Student: The target is a bacterial DUF1611 domain-containing protein.

Target sequence: MAMKRIFLDKISSVTKNASLSHDVWVMDSVVPAEGAMVAVEVLEDKKIYNQLELVTGRMSTMKKGDLLAVALGTRRALKGFVGNVPEKLAVGDVIQVLNLGGVAGICLSENFKEVGHALNVRVLGAIAGSVLSGKSREEGAIVPPPEERALNIKDFTIFTGKDHLEKTMKLIIVSGTCMNVGKTSVACEIIKQFAQKGKKIFAAKLTGVAAMRDIENMRDYGAREAVSFVDAGYASTVANGEQAVRVTKGALDYLASYSPDYIVVEFGDGVYGEYGVMGILKDSEIQAQIVAHIGCAHDPMGAVKLAEVCHEIGAPVHMISGPVTDNSVGTEFIERMLSLPAYNALSQGEALTDYLLSLCLK

Starting minibinder sequence: HVTLQEIRYHLDDLDGFAEFAARYEAKVRKRAEEGGKSDPQDARDDDELYQEYRAMVQRDTAAFLRALAETIREALQ

Structure prediction before any mutation:
Amino acid sequence: MAMKRIFLDKISSVTKNASLSHDVWVMDSVVPAEGAMVAVEVLEDKKIYNQLELVTGRMSTMKKGDLLAVALGTRRALKGFVGNVPEKLAVGDVIQVLNLGGVAGICLSENFKEVGHALNVRVLGAIAGSVLSGKSREEGAIVPPPEERALNIKDFTIFTGKDHLEKTMKLIIVSGTCMNVGKTSVACEIIKQFAQKGKKIFAAKLTGVAAMRDIENMRDYGAREAVSFVDAGYASTVANGEQAVRVTKGALDYLASYSPDYIVVEFGDGVYGEYGVMGILKDSEIQAQIVAHIGCAHDPMGAVKLAEVCHEIGAPVHMISGPVTDNSVGTEFIERMLSLPAYNALSQGEALTDYLLSLCLK
Amino acid sequence: HVTLQEIRYHLDDLDGFAEFAARYEAKVRKRAEEGGKSDPQDARDDDELYQEYRAMVQRDTAAFLRALAETIREALQ
């Protein structure tokens, strides 16, 4: 039963709620579980997709020899890495960093053009606790090691998932056909415009793989508070369709407890993606709270299918945005073919907002 | 009262810092060899973290030595 102090070079944002100091206790074993917090050594330099989002919000380039705090998790990204938590994992094993937020696992496949090969890291052991956690050392005191217990991001939740939604709210949701389709820009524009009009806005990103920047952007644009699935203890929402619904209901009740005027939610990845968006949009309790649904698409065929699918499942899109709205060809097509308004969040934010307010004031 | 286990914990802390300091020194040498091609923000982050760790280890070592000395004085009485 040997625990070792390790001086970390970088602490991944996925571990933010654990409030790790840079010196941690590390066990000589690991638990191969989703959300398990692990110390790793970077084995190589990489030229692209080589930055790590730190708990401070800063992006830092990972360098060979760096010691990182990471969390084990699953990713299935069309324009990124595909990887999972292996069934067995031991100290000395090589795994990969699967996203900028510090989710790690065994990489099975990658979109090489977008992200290159996944960065190799060596497992040093399970993180058991910080030496300088929130309790200050007293003069002359030696800080003893914690009980030997592998930490998991699930140990540090702000809210928990729920089977049922208990509160009412005015919910504005932003979904899309895939990742990188303008959902974040749309969500942030809505937050900004509504906040500038004096509305009390709370926000969330409730599907995807861990990235603190999305939540920080929401706050920067005027959300009073913003949360993600990491705050419920999940490194990603892959293969957790029922949990994605539970996490969403828990987040919505948590945010609604502050009596906001509106809650703005971005769903990462696409409706047909593997992160649980379809299950959320099908949930009748969540559907009942939706006052507006913005669907983002790259192109006319995507917009048509998105609107069709959302209508069929009971969460109709009220407006189309995203790159398909970059000029009048797209917006005119959507208005004609779908009988839906279409607004570009970057160039038509005020008009977009005026329309949304006309829906929400009813 | 400092125990043998607490002495081992402090020695592990010193070993961990020595390993970190070696990594830091290697980064400084690499930056010098590259002639300033490194991202200045990364270099500033490295330097700041090193100073924080050095200050922390110095403070903790002083506290440990005071506690150890008290333990030894009590044992010699």

Tutor: Every structure and binding outcome here comes from computation rather than experiment.

Student: The first variant combines Glu6→Asp in the binder's first helix with Tyr53→Leu in its second. Glu6 rests against target Ile142, and Tyr53 against target Phe7. Would you expect these mutations to loosen the binder's hold?

Tutor: Yes, the predicted hold loosens greatly, and no reliable bound arrangement emerges. Both replacements are shorter and may fit their partners less well, but this pair cannot tell us which is responsible.

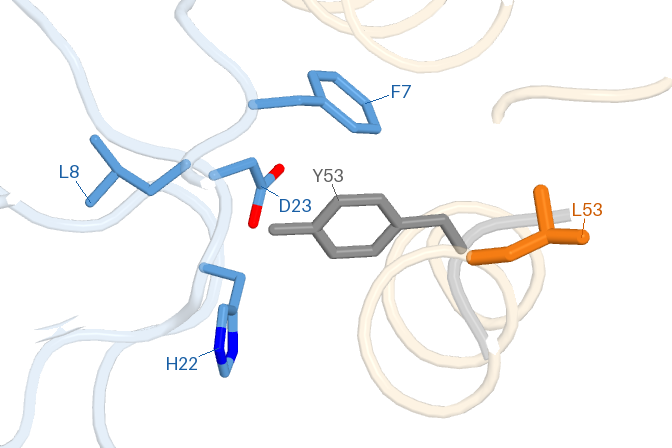
Binder Tyr53→Leu, overlaid on the baseline pose near target Phe7 and His22, with the old side chain gray, the new one orange and target residues blue. Here and below, any dashes link polar atoms that lie close in one sampled model; the text goes by what most predictions agree on, which may be fewer bonds.

Student: Binder Lys27, in the first helix, forms salt bridges with target Asp9 and Asp66, though it sits near target Lys10. Does Lys27→Leu lose affinity?

Tutor: Yes, predicted affinity falls sharply, and the binder's placement becomes uncertain. Leucine removes the repulsion from Lys10 but cannot pair with either aspartate, which is probably the greater cost.

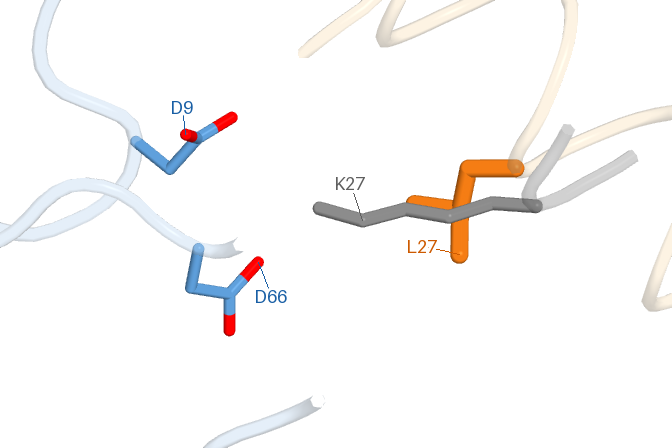
Binder Lys27→Leu, overlaid on the baseline pose beside target Asp9 and Asp66.

Student: Binder Asp12, in the same helix, only grazes target Arg5. Is Asp12→Met predicted to improve on the baseline?

Tutor: No, it is a large predicted step backward, with no dependable pose. So faint a contact hardly explains that, although the lost negative charge may have attracted Arg5 from a distance.

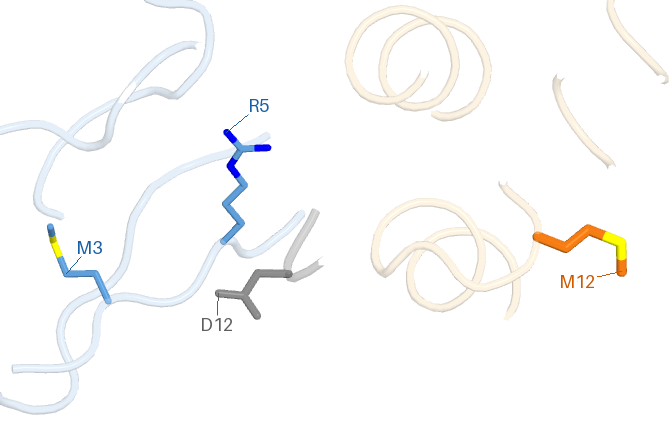
Binder Asp12→Met, overlaid on the baseline pose near target Met3 and Arg5.

Student: Take Tyr53→Leu alone, replacing the binder ring that lies against target Phe7. In which direction does binding move?

Tutor: Steeply downward in the prediction, leaving no trustworthy contacts to inspect. This mutation is therefore damaging without any change at position 6. Branched, wholly nonpolar leucine may have the wrong shape or chemistry for this spot.

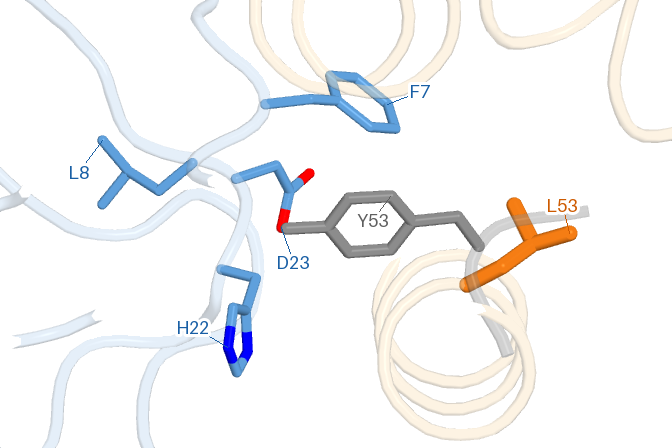
Binder Tyr53→Leu, overlaid on the baseline pose by target Phe7, Leu8, His22 and Asp23.

Student: Binder Leu49, in the second helix, sits against target Asp9 and His22. Tell me whether Leu49→Gln leaves binding better or worse than the baseline.

Tutor: Far worse, as modelled, and the binder finds no convincing position. Although both partners are polar, the site may depend on leucine's compact shape, and burying an amide is costly unless it finds hydrogen bonds.

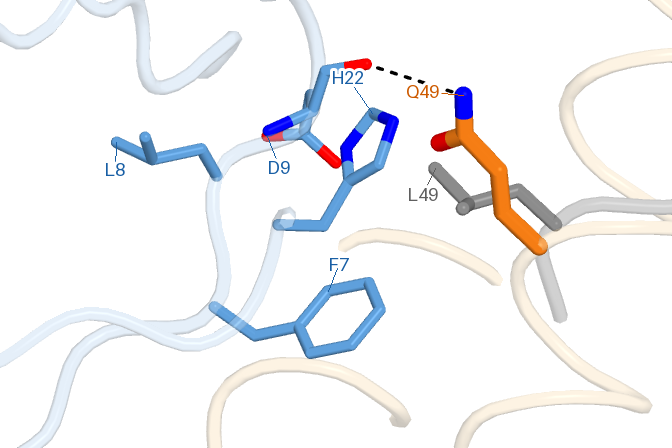
Binder Leu49→Gln among target Phe7, Leu8, Asp9 and His22.

Student: Binder His10, in the first helix, has no consistent target contact, while Asp42, in the second, hydrogen-bonds to target Thr61. Would His10→Glu with Asp42→Tyr be a gain or a loss?

Tutor: A heavy predicted loss, with the complex poorly defined. A bulky tyrosine could disrupt the hydrogen bond to Thr61, but the added charge at position 10 may also contribute.

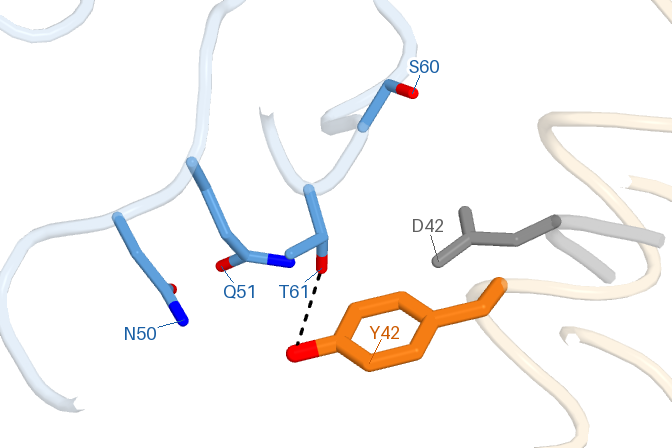
Binder Asp42→Tyr near target Asn50, Gln51, Ser60 and Thr61.

Student: Another variant pairs Asp42→Leu, again replacing the partner of target Thr61, with Phe64→Tyr, farther along the second helix where the binder just brushes target Ile142. Would you expect a looser hold?

Tutor: Yes, a much looser one is predicted, without a reliable pose. Leucine's side chain cannot hydrogen-bond to Thr61. Both variants lacking Asp42 fare badly, which suggests it matters, though neither isolates it.

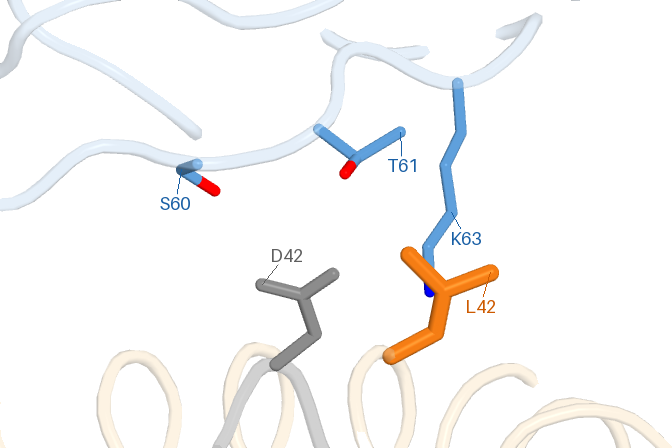
Binder Asp42→Leu beside target Ser60, Thr61 and Lys63.

Student: In the binder's first helix, Asp12 lightly touches target Arg5, and Gly16 has no steady partner. Does Asp12→Leu with Gly16→Gln lose affinity?

Tutor: Yes, much of the computed affinity is lost, and the docking is uncertain. A hydrophobic residue at position 12 again accompanies a loss, but adding a side chain at 16 could also crowd the interface.

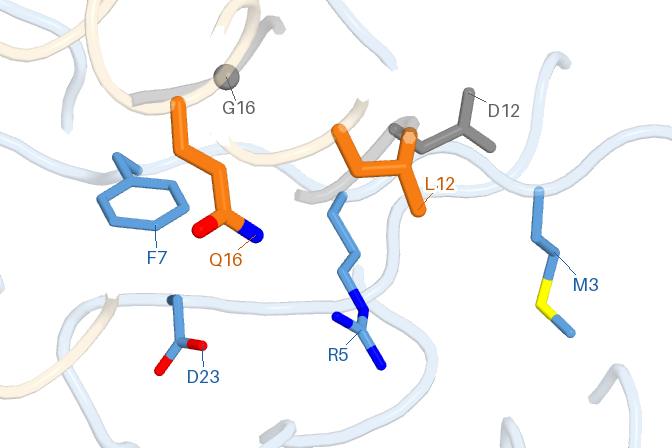
Binder Gly16→Gln and Asp12→Leu, overlaid on the baseline pose near target Met3, Arg5, Phe7 and Asp23.

Student: Binder Phe20, in the first helix, lies against target Phe7 and Asp9. Binder Asp45, in the second, leans on target Arg58 and forms a salt bridge with it. Is Phe20→Lys with Asp45→Trp an improvement?

Tutor: No, the prediction is a major step backward, with no credible bound structure. The pair gives up both an aromatic contact and a charge pair, and either loss could be responsible.

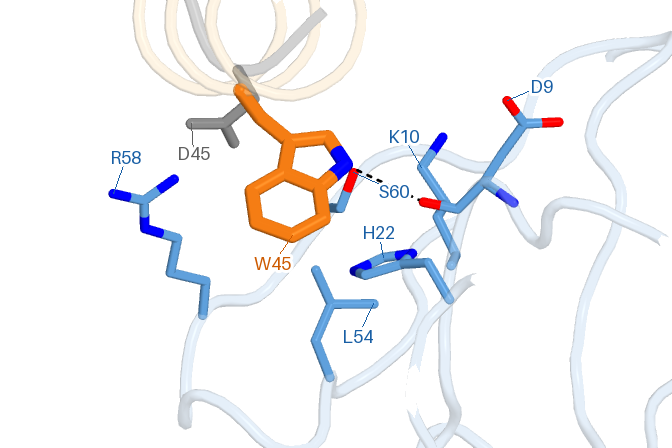
Binder Asp45→Trp near target His22, Leu54, Arg58 and Ser60.

Student: Binder Ser38, in the loop between the helices, makes no lasting target contact, and Gln41, in the second helix, rests on target Arg58. Which way does binding move with Ser38→Glu and Gln41→Met?

Tutor: Upward: predicted binding improves, and this variant replaces the starting design as the baseline. Glu38 lies against target Lys63 in a salt bridge, while Met41 keeps the Arg58 contact. Binder Asp46 also pairs with Lys63, though binder Asp60 loses its packing against target Arg137. Better charge matching around Lys63 is a plausible reason, but the two mutations are not separated here.

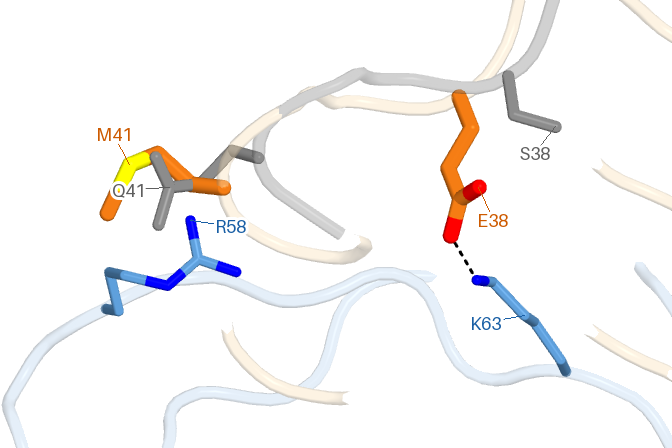
Binder Gln41→Met and Ser38→Glu with target Arg58 and Lys63.

Student: Return to binder Phe20, the ring against target Phe7 and Asp9. Tell me whether Phe20→Met does better or worse than this baseline.

Tutor: Worse, by prediction, and the binder shifts. Met20 touches target Arg5, Ile6 and Phe7. Binder Phe17 and Tyr24 reach target Arg5 and Phe7 respectively, and binder Lys27 hydrogen-bonds to the backbone of target Gly65. However, binder Glu6 leaves target Ile142, and binder Tyr9 leaves target Trp25 and Pro145. The rigid ring probably helps keep the first helix in register, so Phe20 stays.

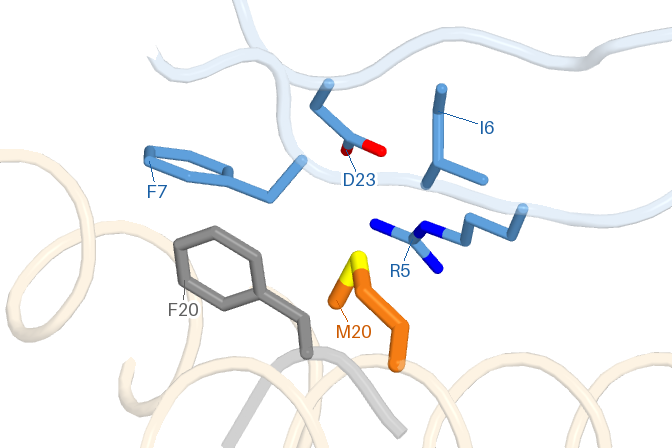
Binder Phe20→Met near target Arg5, Ile6 and Phe7, with the baseline overlaid on the variant's pose.

Student: Binder Leu49 now nestles among target Phe7, Asp9 and His22. Would Leu49→Phe be a gain or a loss?

Tutor: A large computed loss, with no well-defined placement. Phenylalanine is hydrophobic too, but may be too bulky. Together with the glutamine result, this suggests that both leucine's shape and its nonpolar character count.

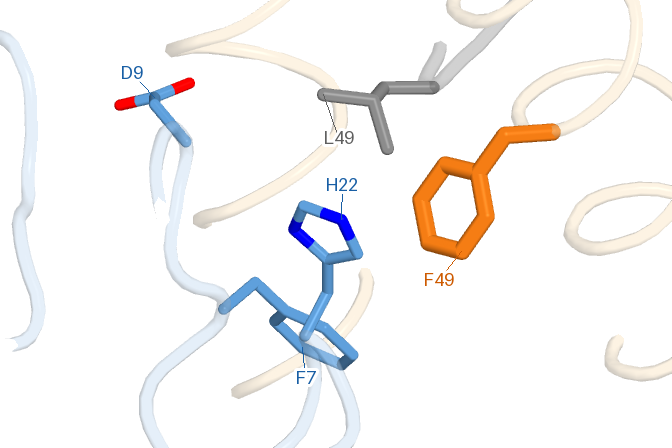
Binder Leu49→Phe among target Phe7, Asp9 and His22.

Student: In the first helix, binder Asp13 lies against target Arg5 in a salt bridge, close to the like charge of target Asp23. Binder Arg23 hydrogen-bonds to the target's Phe7 backbone, pairs with its Asp9 and touches its Leu67. Would you expect Asp13→Glu with Arg23→Met to loosen the hold?

Tutor: Yes, the modelled hold loosens severely, and no pose is dependable. Glutamate keeps its predecessor's charge, whereas methionine can reproduce neither of arginine's polar interactions. That makes Arg23→Met the likelier cause, though only by inference.

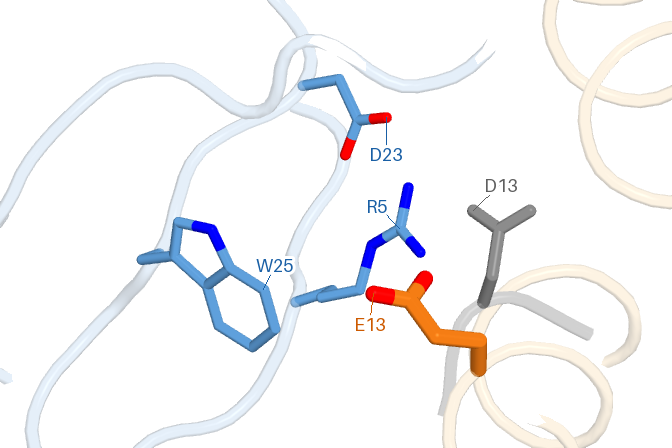
Binder Asp13→Glu, overlaid on the baseline pose near target Arg5, Asp23 and Trp25.

Student: Binder Asp45 forms a salt bridge with target Arg58. For Asp45→Glu, what is the direction of any change in binding?

Tutor: There is no clear predicted change, so the baseline keeps aspartate. Glu45 retains the bridge, lies along Arg58 and hydrogen-bonds to target Ser60, while binder Tyr9 picks up target Ile142 and Pro144. These extra contacts bring no evident benefit, perhaps because the charge pair already does the useful work.

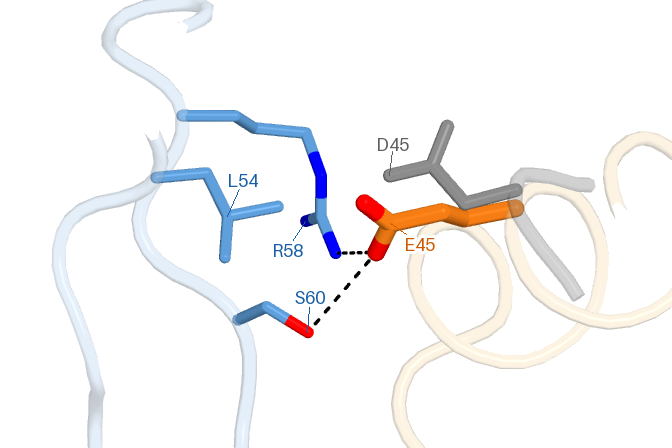
Binder Asp45→Glu beside target Leu54, Arg58 and Ser60.

Student: Consider binder Asp13 on its own, paired with target Arg5 but near acidic target Asp23. Tell me whether Asp13→Tyr leaves binding better or worse.

Tutor: Far better in the prediction, and it joins the baseline. Tyr13 packs against target Arg5 and Phe7. Binder Tyr9 trades target Trp25 for Ile142 and Pro144, binder Asp45 settles against target Arg58, and binder Met56 loses touch with target Asp23. A neutral ring probably relieves the repulsion from Asp23 and offers a broad packing surface, outweighing the lost salt bridge.

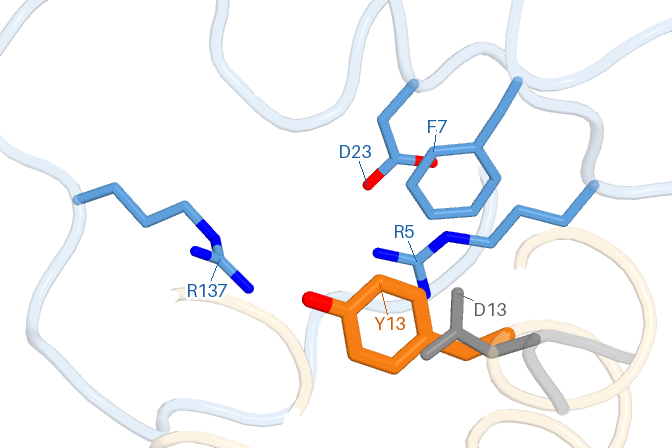
Binder Asp13→Tyr near target Arg5, Phe7, Asp23 and Arg137.

Student: Binder Met41 rests on target Arg58. Binder Tyr53 now touches target Phe7 and His22 and hydrogen-bonds to the His22 backbone. Would Met41→Gln with Tyr53→Asn be a gain or a loss?

Tutor: Neither: predicted binding is about equal, and the baseline stands. Gln41 still meets Arg58, and Asn53 touches Phe7 but loses the His22 contacts. A ring at 53 is thus not essential here. Polar asparagine may suit the site better than leucine, or Tyr13 may now supply enough packing on Phe7.

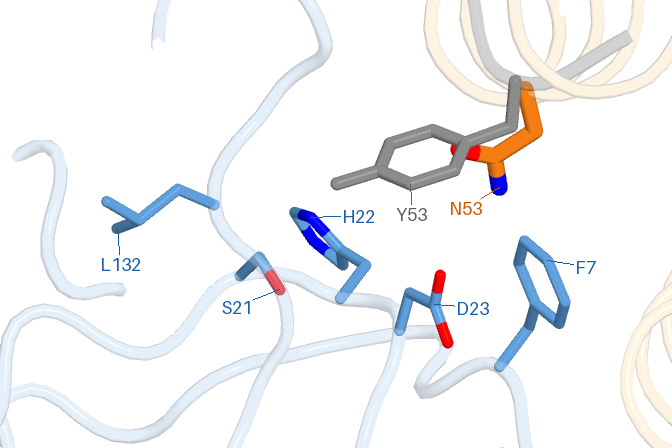
Binder Tyr53→Asn near target Phe7, Ser21, His22 and Asp23.

Student: Which design ranks best overall?

Tutor: The one carrying Asp13→Tyr, Ser38→Glu and Gln41→Met. It has a confidently modelled interface and is predicted to bind far better than the start.

Its sequence: HVTLQEIRYHLDYLDGFAEFAARYEAKVRKRAEEGGKEDPMDARDDDELYQEYRAMVQRDTAAFLRALAETIREALQ

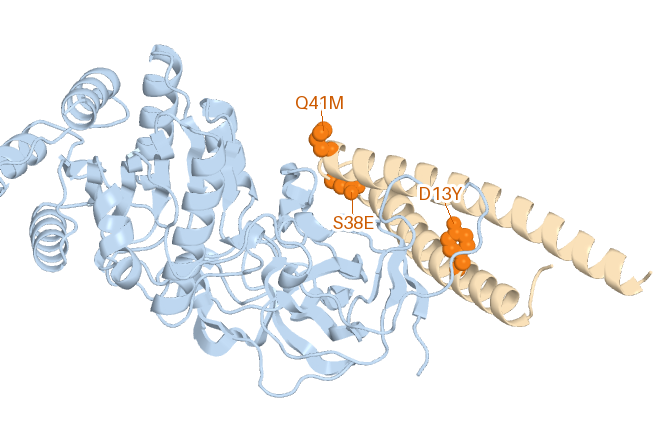
The whole complex, with the target pale blue, the binder pale orange, and binder Tyr13, Glu38 and Met41 as orange spheres.

Student: What does this target want from a binder?

Tutor: The predictions favor close packing around target Arg5, Phe7 and His22. On the binder, that means tyrosine rather than aspartate at 13, phenylalanine at 20 and leucine at 49. Position 53 takes tyrosine, with asparagine tolerated alongside Tyr13 and Gln41.

Around that patch, they favor complementary charges. Binder Arg23 and Lys27 meet target Asp9, with Lys27 also reaching target Asp66. Acidic binder residues at 38 and 46 face target Lys63, and those at 42 and 45 face target Arg58, with Asp42 also bonding to target Ser60 and Thr61. Either acid serves at 45, and methionine or glutamine appears acceptable at 41.

They disfavor leucine at 27 or 53, methionine at 12 or 20, and glutamine or phenylalanine at 49. Replacing binder Arg23 or Asp42 also looks risky, though that evidence comes only from paired mutations.